Mutations in an antibody Fv directed at cytochrome c556

The target was cytochrome c556, a heme protein from Gammaproteobacteria. Its binding site was a largely helical surface bearing both acidic and basic side chains.

Target sequence: MNKSVLALALLVATPVLANEEVERTIDYRQSVYTVVGKQMGTLAGMARGRIDYNQPAAQLAADTIAQLALVAPHTFSDESVGVDGTDALVAYQTDRADFDTVMEEFQATSATLALALDDADEFPRREFGAMAQTCKGCHDQFKAD

Starting Fv: VH: EVQLEQSGAELMKPGASVKISCKATGYTFTDYEMEWIKQRPGHSLEWIGEIDPDDGYTYYNEKVKGKVTFTADASSNTAYMQLSSLTSEDSAVYYCARGGGYFEYWGQGTTLTVSS VL: DIELTQSPATLSVTPGDSVSLSCRASQSLLHHVHWYQQKSHESPRLLIKYAKILLSGIPSRFSGSGSGTDFTLSINSVETEDFGVYFCQQGLMGPMTFGGGTKLDIK

Backbone model:
């Protein structure tokens, strides 16, 4: 078998497939955070009085965030680490244990907010504030300026 | 470079009102809350509250509700704190600071003296 | 309101000593505690964010640790420029609060 022909075919196919798979992983992660961001905006609007408190709508937003908080750690694969496109990947490489801790804190505060909304007559500002701060904490620690 | 420049020292009589300004440079003014912090001589720091310059939302410490009013002018990158019905307990250094859960950038402070 | 209790209130040391300053919270703050230094007639200066992350330009002799309710600021080999008052602060839950401070004095 001619090594030159085999090597040429592998070079052409492999770089394209690896790059495309990594881009899809990044797109998935960005999509998760886009949905979380939208739900955060809805909740912030109620907390600030820009939107009237609507318990079913707040519950849906908080439940969505809580579920996506469980998904979000799985959107960081070793194959996407160090790939261009997000500042969070640089910090992720430096301390995975601290990243996992911050993600678990976000999961815990988002779950607490979702529970606090059950039959709530008033918007639970304390629980929303804590969840929002754990979200900011992740960005501040694992997103380059 | 991020800078917060506050208006100068104020000497006021009890019952008056005063407005302290904080001009921000070196960052996008509407991206961060502006925080206000009080420090009486020999006392710790006391968070007064914050304003979001993007939508004008304010959050006040309950201890100062009715005493202070925050405003922000995005066209001049300036936040304001007005204190009303001044008493000697309002004598302090007042700081503005850029928000985000912690305070990396502080104004130089504005000394308010209320003398009877 | 979340109460932050700092101890000791005053700590007198000789340059070259190593020290630890305590901050205790009335409820869990996770890792959301920040440390400041204030010298006479100056604005506070952020040293450490999120319990242990040292700000750019802060000397490596400063370090932070803790989570939950107990937090520590450590200074290895105190230098003359380190004397002043140190505050802890929480921003996890409104209203934001500060500790009462620890004054670091020359012995």
């Amino acid at each position: 078998m001619n090594k030159s022909v085999l090597a040429l075919a592998l070079l052409v196919a492999t770089p394209v497939l690896a790059n495309e798979e990594v881009e899809r992983t990044i797109d998935y992660r960005q999509s998760v955070y886009t949905v979380v961001g939208k739900q955060m905006g809805t909740l912030a609007g109620m907390a600030r009085g820009r939107i009237d408190y609507n318990q079913p709508a707040a519950q849906l937003a908080a439940d969505t965030i809580a579920q996506l908080a469980l998904v979000a750690p799985h959107t960081f694969s070793d194959e996407s680490v160090g790939v261009d496109g997000t500042d969070a990947l640089v910090a992720y490489q430096t301390d995975r244990a601290d990243f996992d801790t911050v993600m678990e804190e976000f999961q815990a505060t988002s779950a607490t907010l979702a529970l606090a909304l059950d039959d709530a007559d008033e918007f639970p500002r304390r629980e929303f504030g804590a969840m929002a701060q754990t979200c900011k904490g992740c960005h501040d620690q694992f997103k380059a300026d | 470079e991020v800078q917060l420049e506050q208006s100068g020292a104020e000497l006021m009589k009890p019952g008056a009102s005063v407005k302290i300004s904080c001009k921000a440079t070196g960052y996008t003014f509407t991206d961060y809350e502006m925080e206000w912090i009080k420090q009486r001589p020999g006392h710790s720091l006391e968070w007064i509250g914050e304003i979001d310059p993007d939508d004008g939302y304010t959050y006040y410490n309950e201890k100062v509700k009715g005493k202070v009013t925050f405003t922000a002018d995005a066209s001049s990158n300036t936040a304001y704190m007005q204190l009303s019905s001044l008493t000697s307990e309002d004598s302090a250094v007042y700081y503005c600071a850029r928000g985000g859960g912690y305070f990396e950038y502080w104004g130089q402070g504005t000394t308010l003296t209320v003398s009877s | 309101d979340i109460e932050l209790t700092q101890s000791p209130a005053t700590l007198s040391v000789t340059p070259g000593d190593s020290v630890s300053l305590s901050c205790r919270a009335s409820q869990s703050l996770l890792h959301h505690v920040h440390w400041y230094q204030q010298k006479s007639h100056e604005s506070p200066r952020l040293l450490i964010k999120y319990a242990k992350i040292l700000l750019s330009g802060i000397p490596s002799r400063f370090s932070g640790s803790g989570s939950g309710t107990d937090f520590t600021l450590s200074i290895n080999s105190v230098e003359t420029e380190d004397f002043g008052v140190y505050f802890c602060q929480q921003g996890l839950m409104g209203p934001m609060t500060f500790g009462g401070g620890t004054k670091l004095d020359i012995k």

All structures and effects described here were computed rather than measured. Numbering is sequential along each chain, and residues labelled heavy or light belong to the antibody.

The first variant, light H32Y with light I53L, was predicted to be beneficial and became the working design. Light Tyr32 kept the histidine's packing against target Gln133 and Thr134 and also reached Gly137, where the absence of a side chain plausibly left room for a larger ring. Light Leu53 lay against target Gln141 as isoleucine had, and light Lys49 gained a salt bridge to target Asp140.

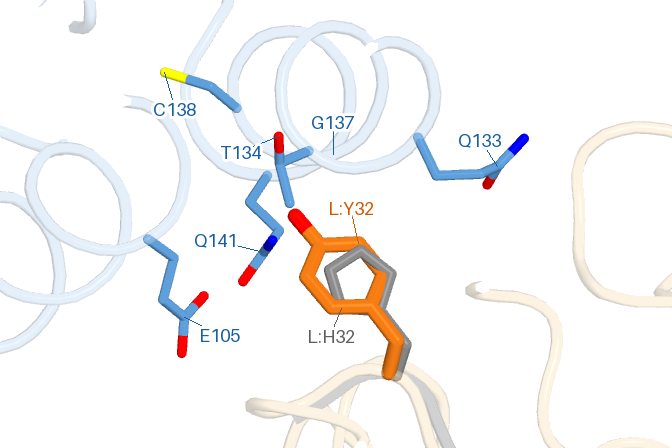
Light H32Y near target Gln133, Thr134 and Gly137, with the old side chain gray, the new one orange and target residues blue. Here and below, any dashes link polar atoms that lie close in one sampled model; only those that persist from model to model count as bonds in the text.

With light Y32N and light L53I in place, the binder was predicted to fall far short of the working design. Light Asn32 hydrogen-bonded to target Glu105 but gave up the ring's packing, and light Ile53 lay against target Asp98 and Thr101 instead of Gln141. The pose shifted, breaking the bonds from light Lys49 and Tyr50 to target Asp140.

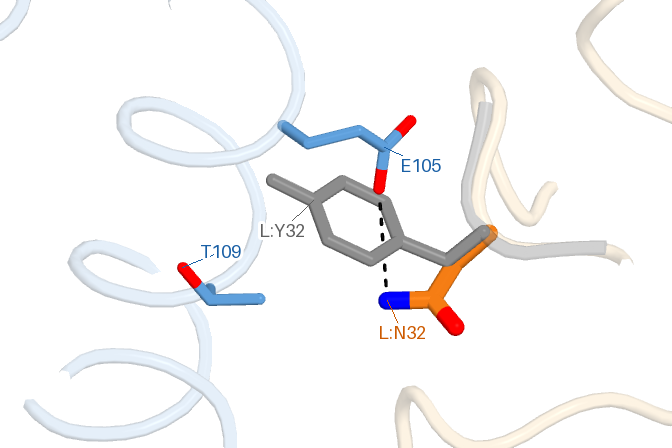
Light Y32N near target Glu105 and Thr109, with the old binder laid onto the new pose.

Heavy G100W with light L30F helped predicted binding, and both mutations were carried forward. Heavy Trp100 packed against target Lys136, replacing the glycine's backbone hydrogen bond. Light Phe30 kept the leucine's contact with target Glu105 and added Thr109. Either ring may have helped by covering the hydrocarbon portions of these polar side chains.

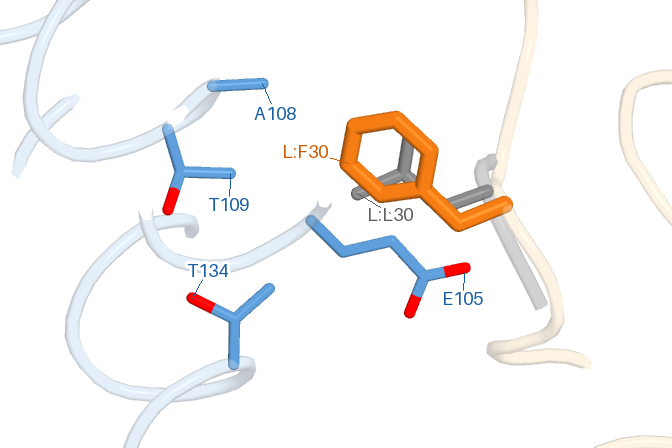
Light L30F near target Glu105, Ala108 and Thr109.

For the variant carrying heavy D55F and light Y50H, modelled association was strongly disfavored relative to the working design. Heavy Asp55 had formed salt bridges with target Arg48 and Arg50, while light Tyr50 had covered target Gly137, Asp140 and Gln141 and hydrogen-bonded to Asp140. The variant could not be placed reliably, perhaps because it lacked that charge pairing, the tyrosine's reach, or both.

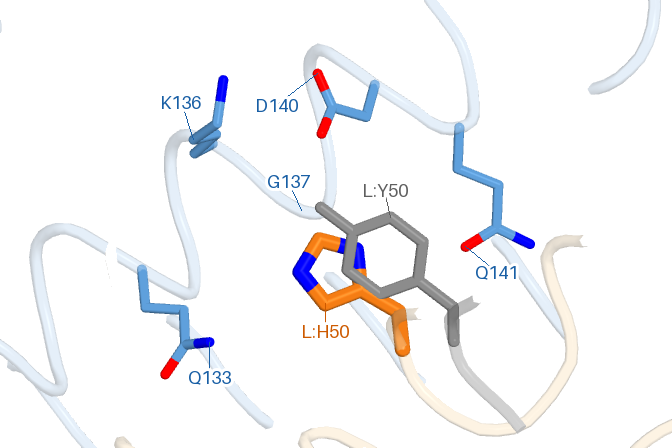
Light Y50H near target Gly137, Asp140 and Gln141.

The variant with heavy Y57D and light Y32S was computed to be highly detrimental. Heavy Tyr57 had rested against target Arg48 and hydrogen-bonded to Arg125, and light Tyr32 had covered the target helix around Thr134. No dependable pose emerged. Small polar side chains apparently could not replace both rings, even with an acid placed near the arginines.

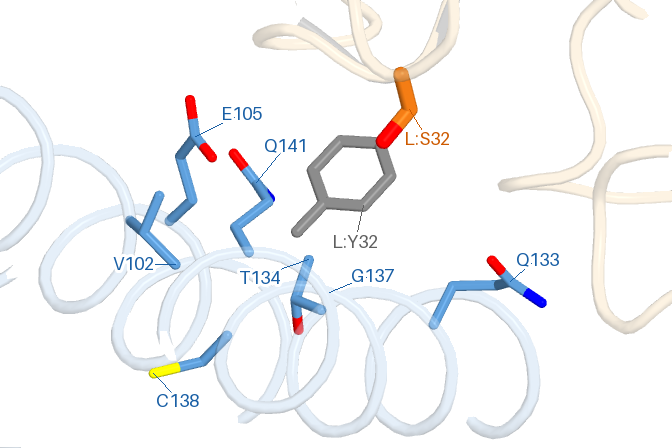
Light Y32S near target Gln133, Thr134 and Gly137, with the variant laid onto the earlier design's pose.

With heavy D54Y and light L53I in place, the binder roughly matched the working design in the prediction, and neither mutation was kept. Heavy position 54 made no consistent target contact as either residue, and light Ile53 met target Gln141 just as leucine had. This suggested that light position 32 accounted for most of the effect in the first two variants.

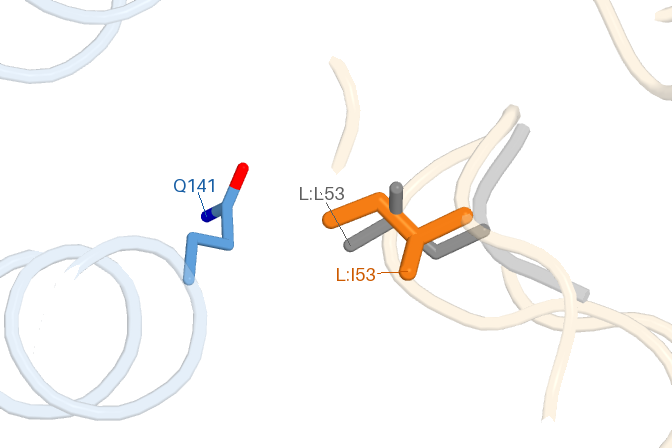
Light L53I beside target Gln141.

Light F30H with light Y32H severely hurt predicted binding. Light Phe30 had packed against target Glu105 and Thr109, and light Tyr32 against target Gln133, Thr134 and Gly137; the variant's placement was too uncertain to assign contacts. Since the starting Fv had accommodated light His32, the additional polar ring at light position 30 may have compounded the loss of tyrosine.

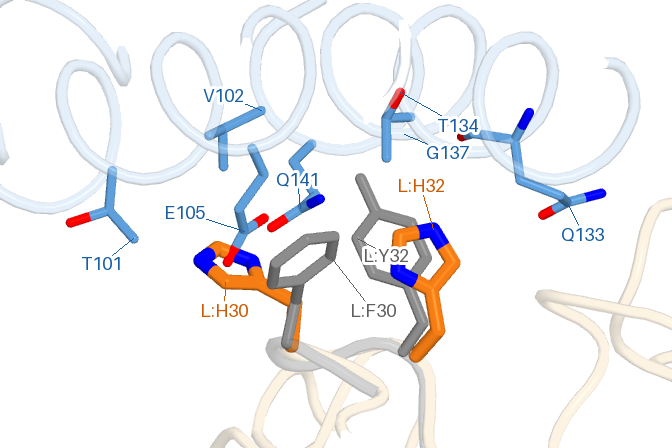
Light Y32H and F30H near target Glu105, Gln133 and Thr134, with the variant laid onto the earlier design's pose.

For the binder carrying heavy E33Y and light M93H, predicted association was far less favorable than for the working design. Heavy Glu33 had formed a salt bridge with target Arg48, and light Met93 had lain against target Arg126. No reliable complex was obtained. Rigid rings may have been poor substitutes for the acid, the flexible methionine, or both.

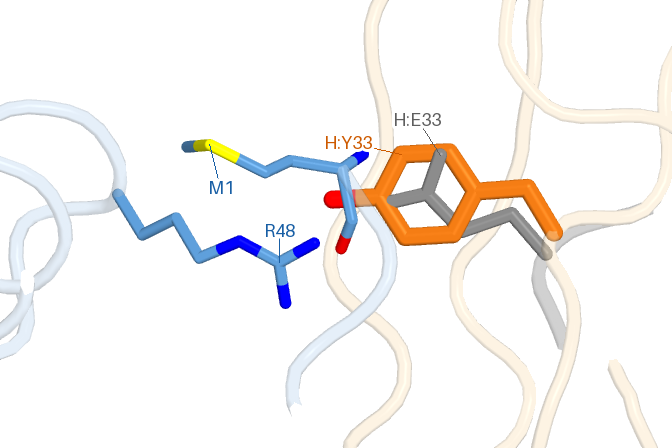
Heavy E33Y near target Met1 and Arg48, with the variant laid onto the earlier design's pose.

The variant combining light F30H and light Y32F was predicted to be strongly detrimental. The original rings had spanned target Glu105, Thr109 and the helix around Thr134, but their replacements could not be positioned with confidence. Keeping a six-membered ring at light position 32 was thus insufficient, although the missing hydroxyl could not be separated from the effect of light His30.

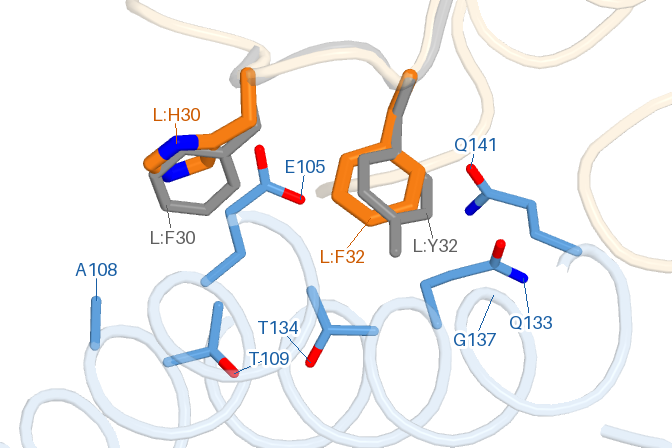
Light Y32F and F30H near target Glu105, Thr109 and Thr134, with the variant laid onto the earlier design's pose.

With heavy D52G and light L92F in place, the variant was predicted to outbind the working design and replaced it. Light Leu92 had touched target Ala130 and Gln133; phenylalanine packed against Thr109 and Ala130 and made a backbone-to-backbone hydrogen bond with Ala130. Heavy Gly52 only grazed target Arg48, but heavy Asp54 took over the lost salt bridge, which probably cushioned the change.

Elsewhere, heavy Tyr59 gained packing against target Arg125, and heavy Tyr102 a hydrogen bond to target Lys136. Light Phe30 lost contact with target Thr109, and light Tyr32 with target Gly137. The gain could therefore have arisen from either mutation or from the wider adjustment.

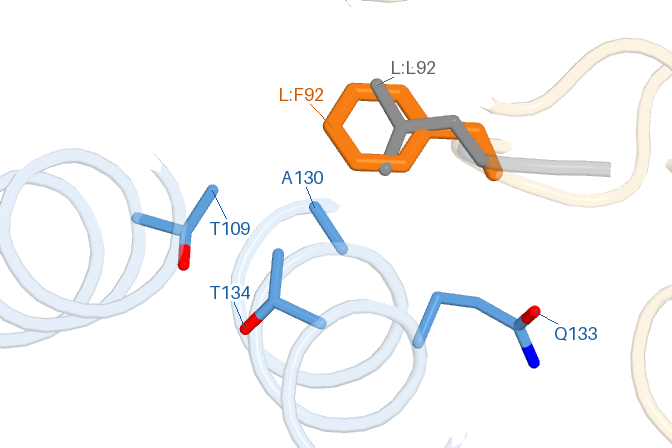
Light L92F near target Thr109, Ala130 and Gln133.

Heavy Y102V with light Y32R greatly weakened computed binding. Heavy Tyr102 had hydrogen-bonded to target Lys136 and Asp140, while light Tyr32 had by then packed against target Glu105 and Thr134 and hydrogen-bonded to Glu105. The variant had no trustworthy pose. Valine lacks a hydrogen-bonding side chain, and arginine may have fitted poorly despite the nearby acid.

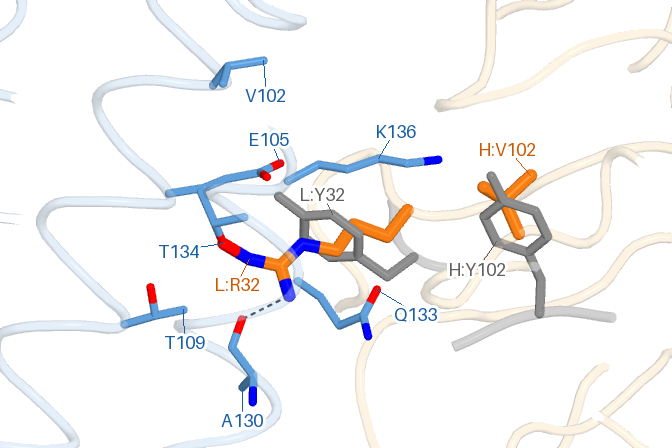
Light Y32R and heavy Y102V near target Glu105, Thr134 and Lys136.

For the variant carrying light Y50G and light F92Y, modelled association was heavily disfavored relative to the working design. Light Gly50 retained none of the tyrosine's contacts with target Gly137, Asp140 and Gln141. Light Tyr92 still packed against target Thr109 and Ala130 but lost the backbone hydrogen bond, while heavy Tyr102 gained packing against target Lys136. Removal of the ring at light position 50 seemed the likelier cause, though it was not tested alone.

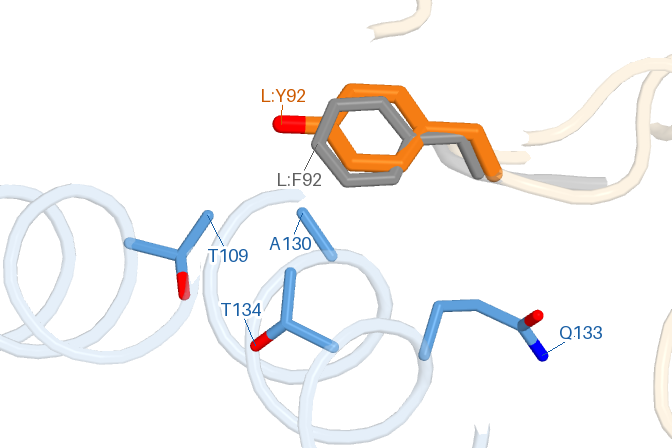
Light F92Y near target Thr109 and Ala130.

The variant with heavy Y59D and light F30H was predicted to be detrimental. Heavy Asp59 exchanged packing against target Arg125 for a salt bridge, and light His30 stayed against target Glu105. Target Arg126 also gained a salt bridge from light Asp1 and a backbone hydrogen bond from light Gly94. These contacts did not explain the decline, which may have reflected the cost of removing water from more polar side chains.

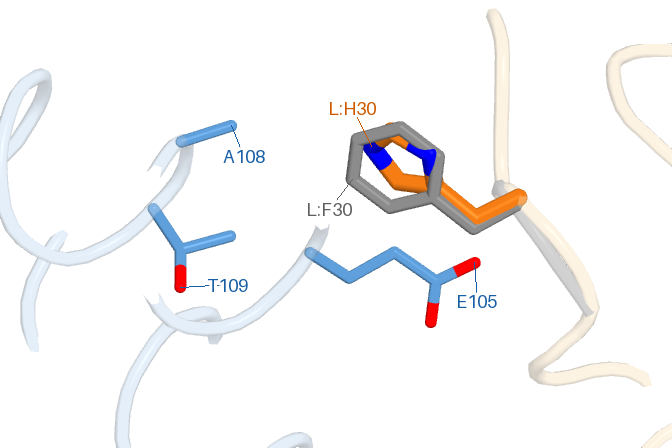
Light F30H near target Glu105, Ala108 and Thr109.

With heavy G101D and light Y32W in place, the binder was expected to underperform the working design by a wide margin. Heavy Gly101 had only brushed target Gln133, whereas light Tyr32 had engaged target Glu105 and Thr134. The new complex could not be modelled with confidence. Either larger side chain may have crowded the interface, and tryptophan also lacked the tyrosine's hydroxyl.

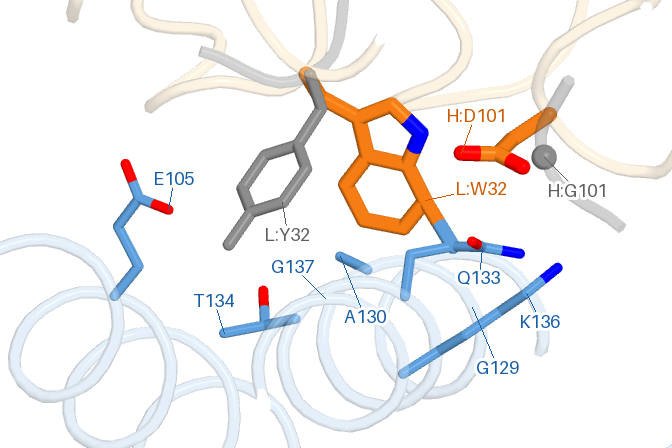
Light Y32W and heavy G101D near target Glu105, Gln133 and Thr134.

The best design overall carried heavy D52G and G100W with light L30F, H32Y, I53L and L92F. It had a confidently modelled interface and was predicted to bind far better than the starting Fv.

Final Fv: VH: EVQLEQSGAELMKPGASVKISCKATGYTFTDYEMEWIKQRPGHSLEWIGEIGPDDGYTYYNEKVKGKVTFTADASSNTAYMQLSSLTSEDSAVYYCARGWGYFEYWGQGTTLTVSS VL: DIELTQSPATLSVTPGDSVSLSCRASQSLFHYVHWYQQKSHESPRLLIKYAKLLLSGIPSRFSGSGSGTDFTLSINSVETEDFGVYFCQQGFMGPMTFGGGTKLDIK

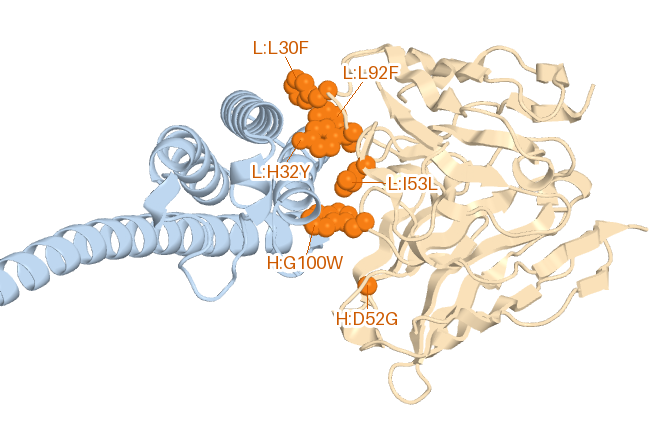
The whole final complex, with the target pale blue, the binder pale orange and side chains that differ from the start as orange spheres.

On the heavy chain, the predictions favored acids at positions 33, 54 and 55 facing target Arg48, with the last also reaching Arg50; the acid at heavy position 52 was dispensable when a neighbor took its place. They also favored aromatic residues along basic side chains: heavy Tyr57 and Tyr59 at target Arg48 and Arg125, and heavy Trp100 and Tyr102 at target Lys136.

On the light chain, they favored phenylalanine at positions 30 and 92 against target Glu105, Thr109 and Ala130, and tyrosine at positions 32 and 50, combining packing with hydrogen bonds to target Glu105 and Asp140. Light position 53 appeared to accept leucine or isoleucine. Because mutations came in pairs, these individual preferences remained inferences. The predictions argued against replacing light Tyr32 or Tyr50, exchanging heavy Glu33 or Asp55 for rings, or trading aromatic packing for small polar side chains, even where a new salt bridge was available.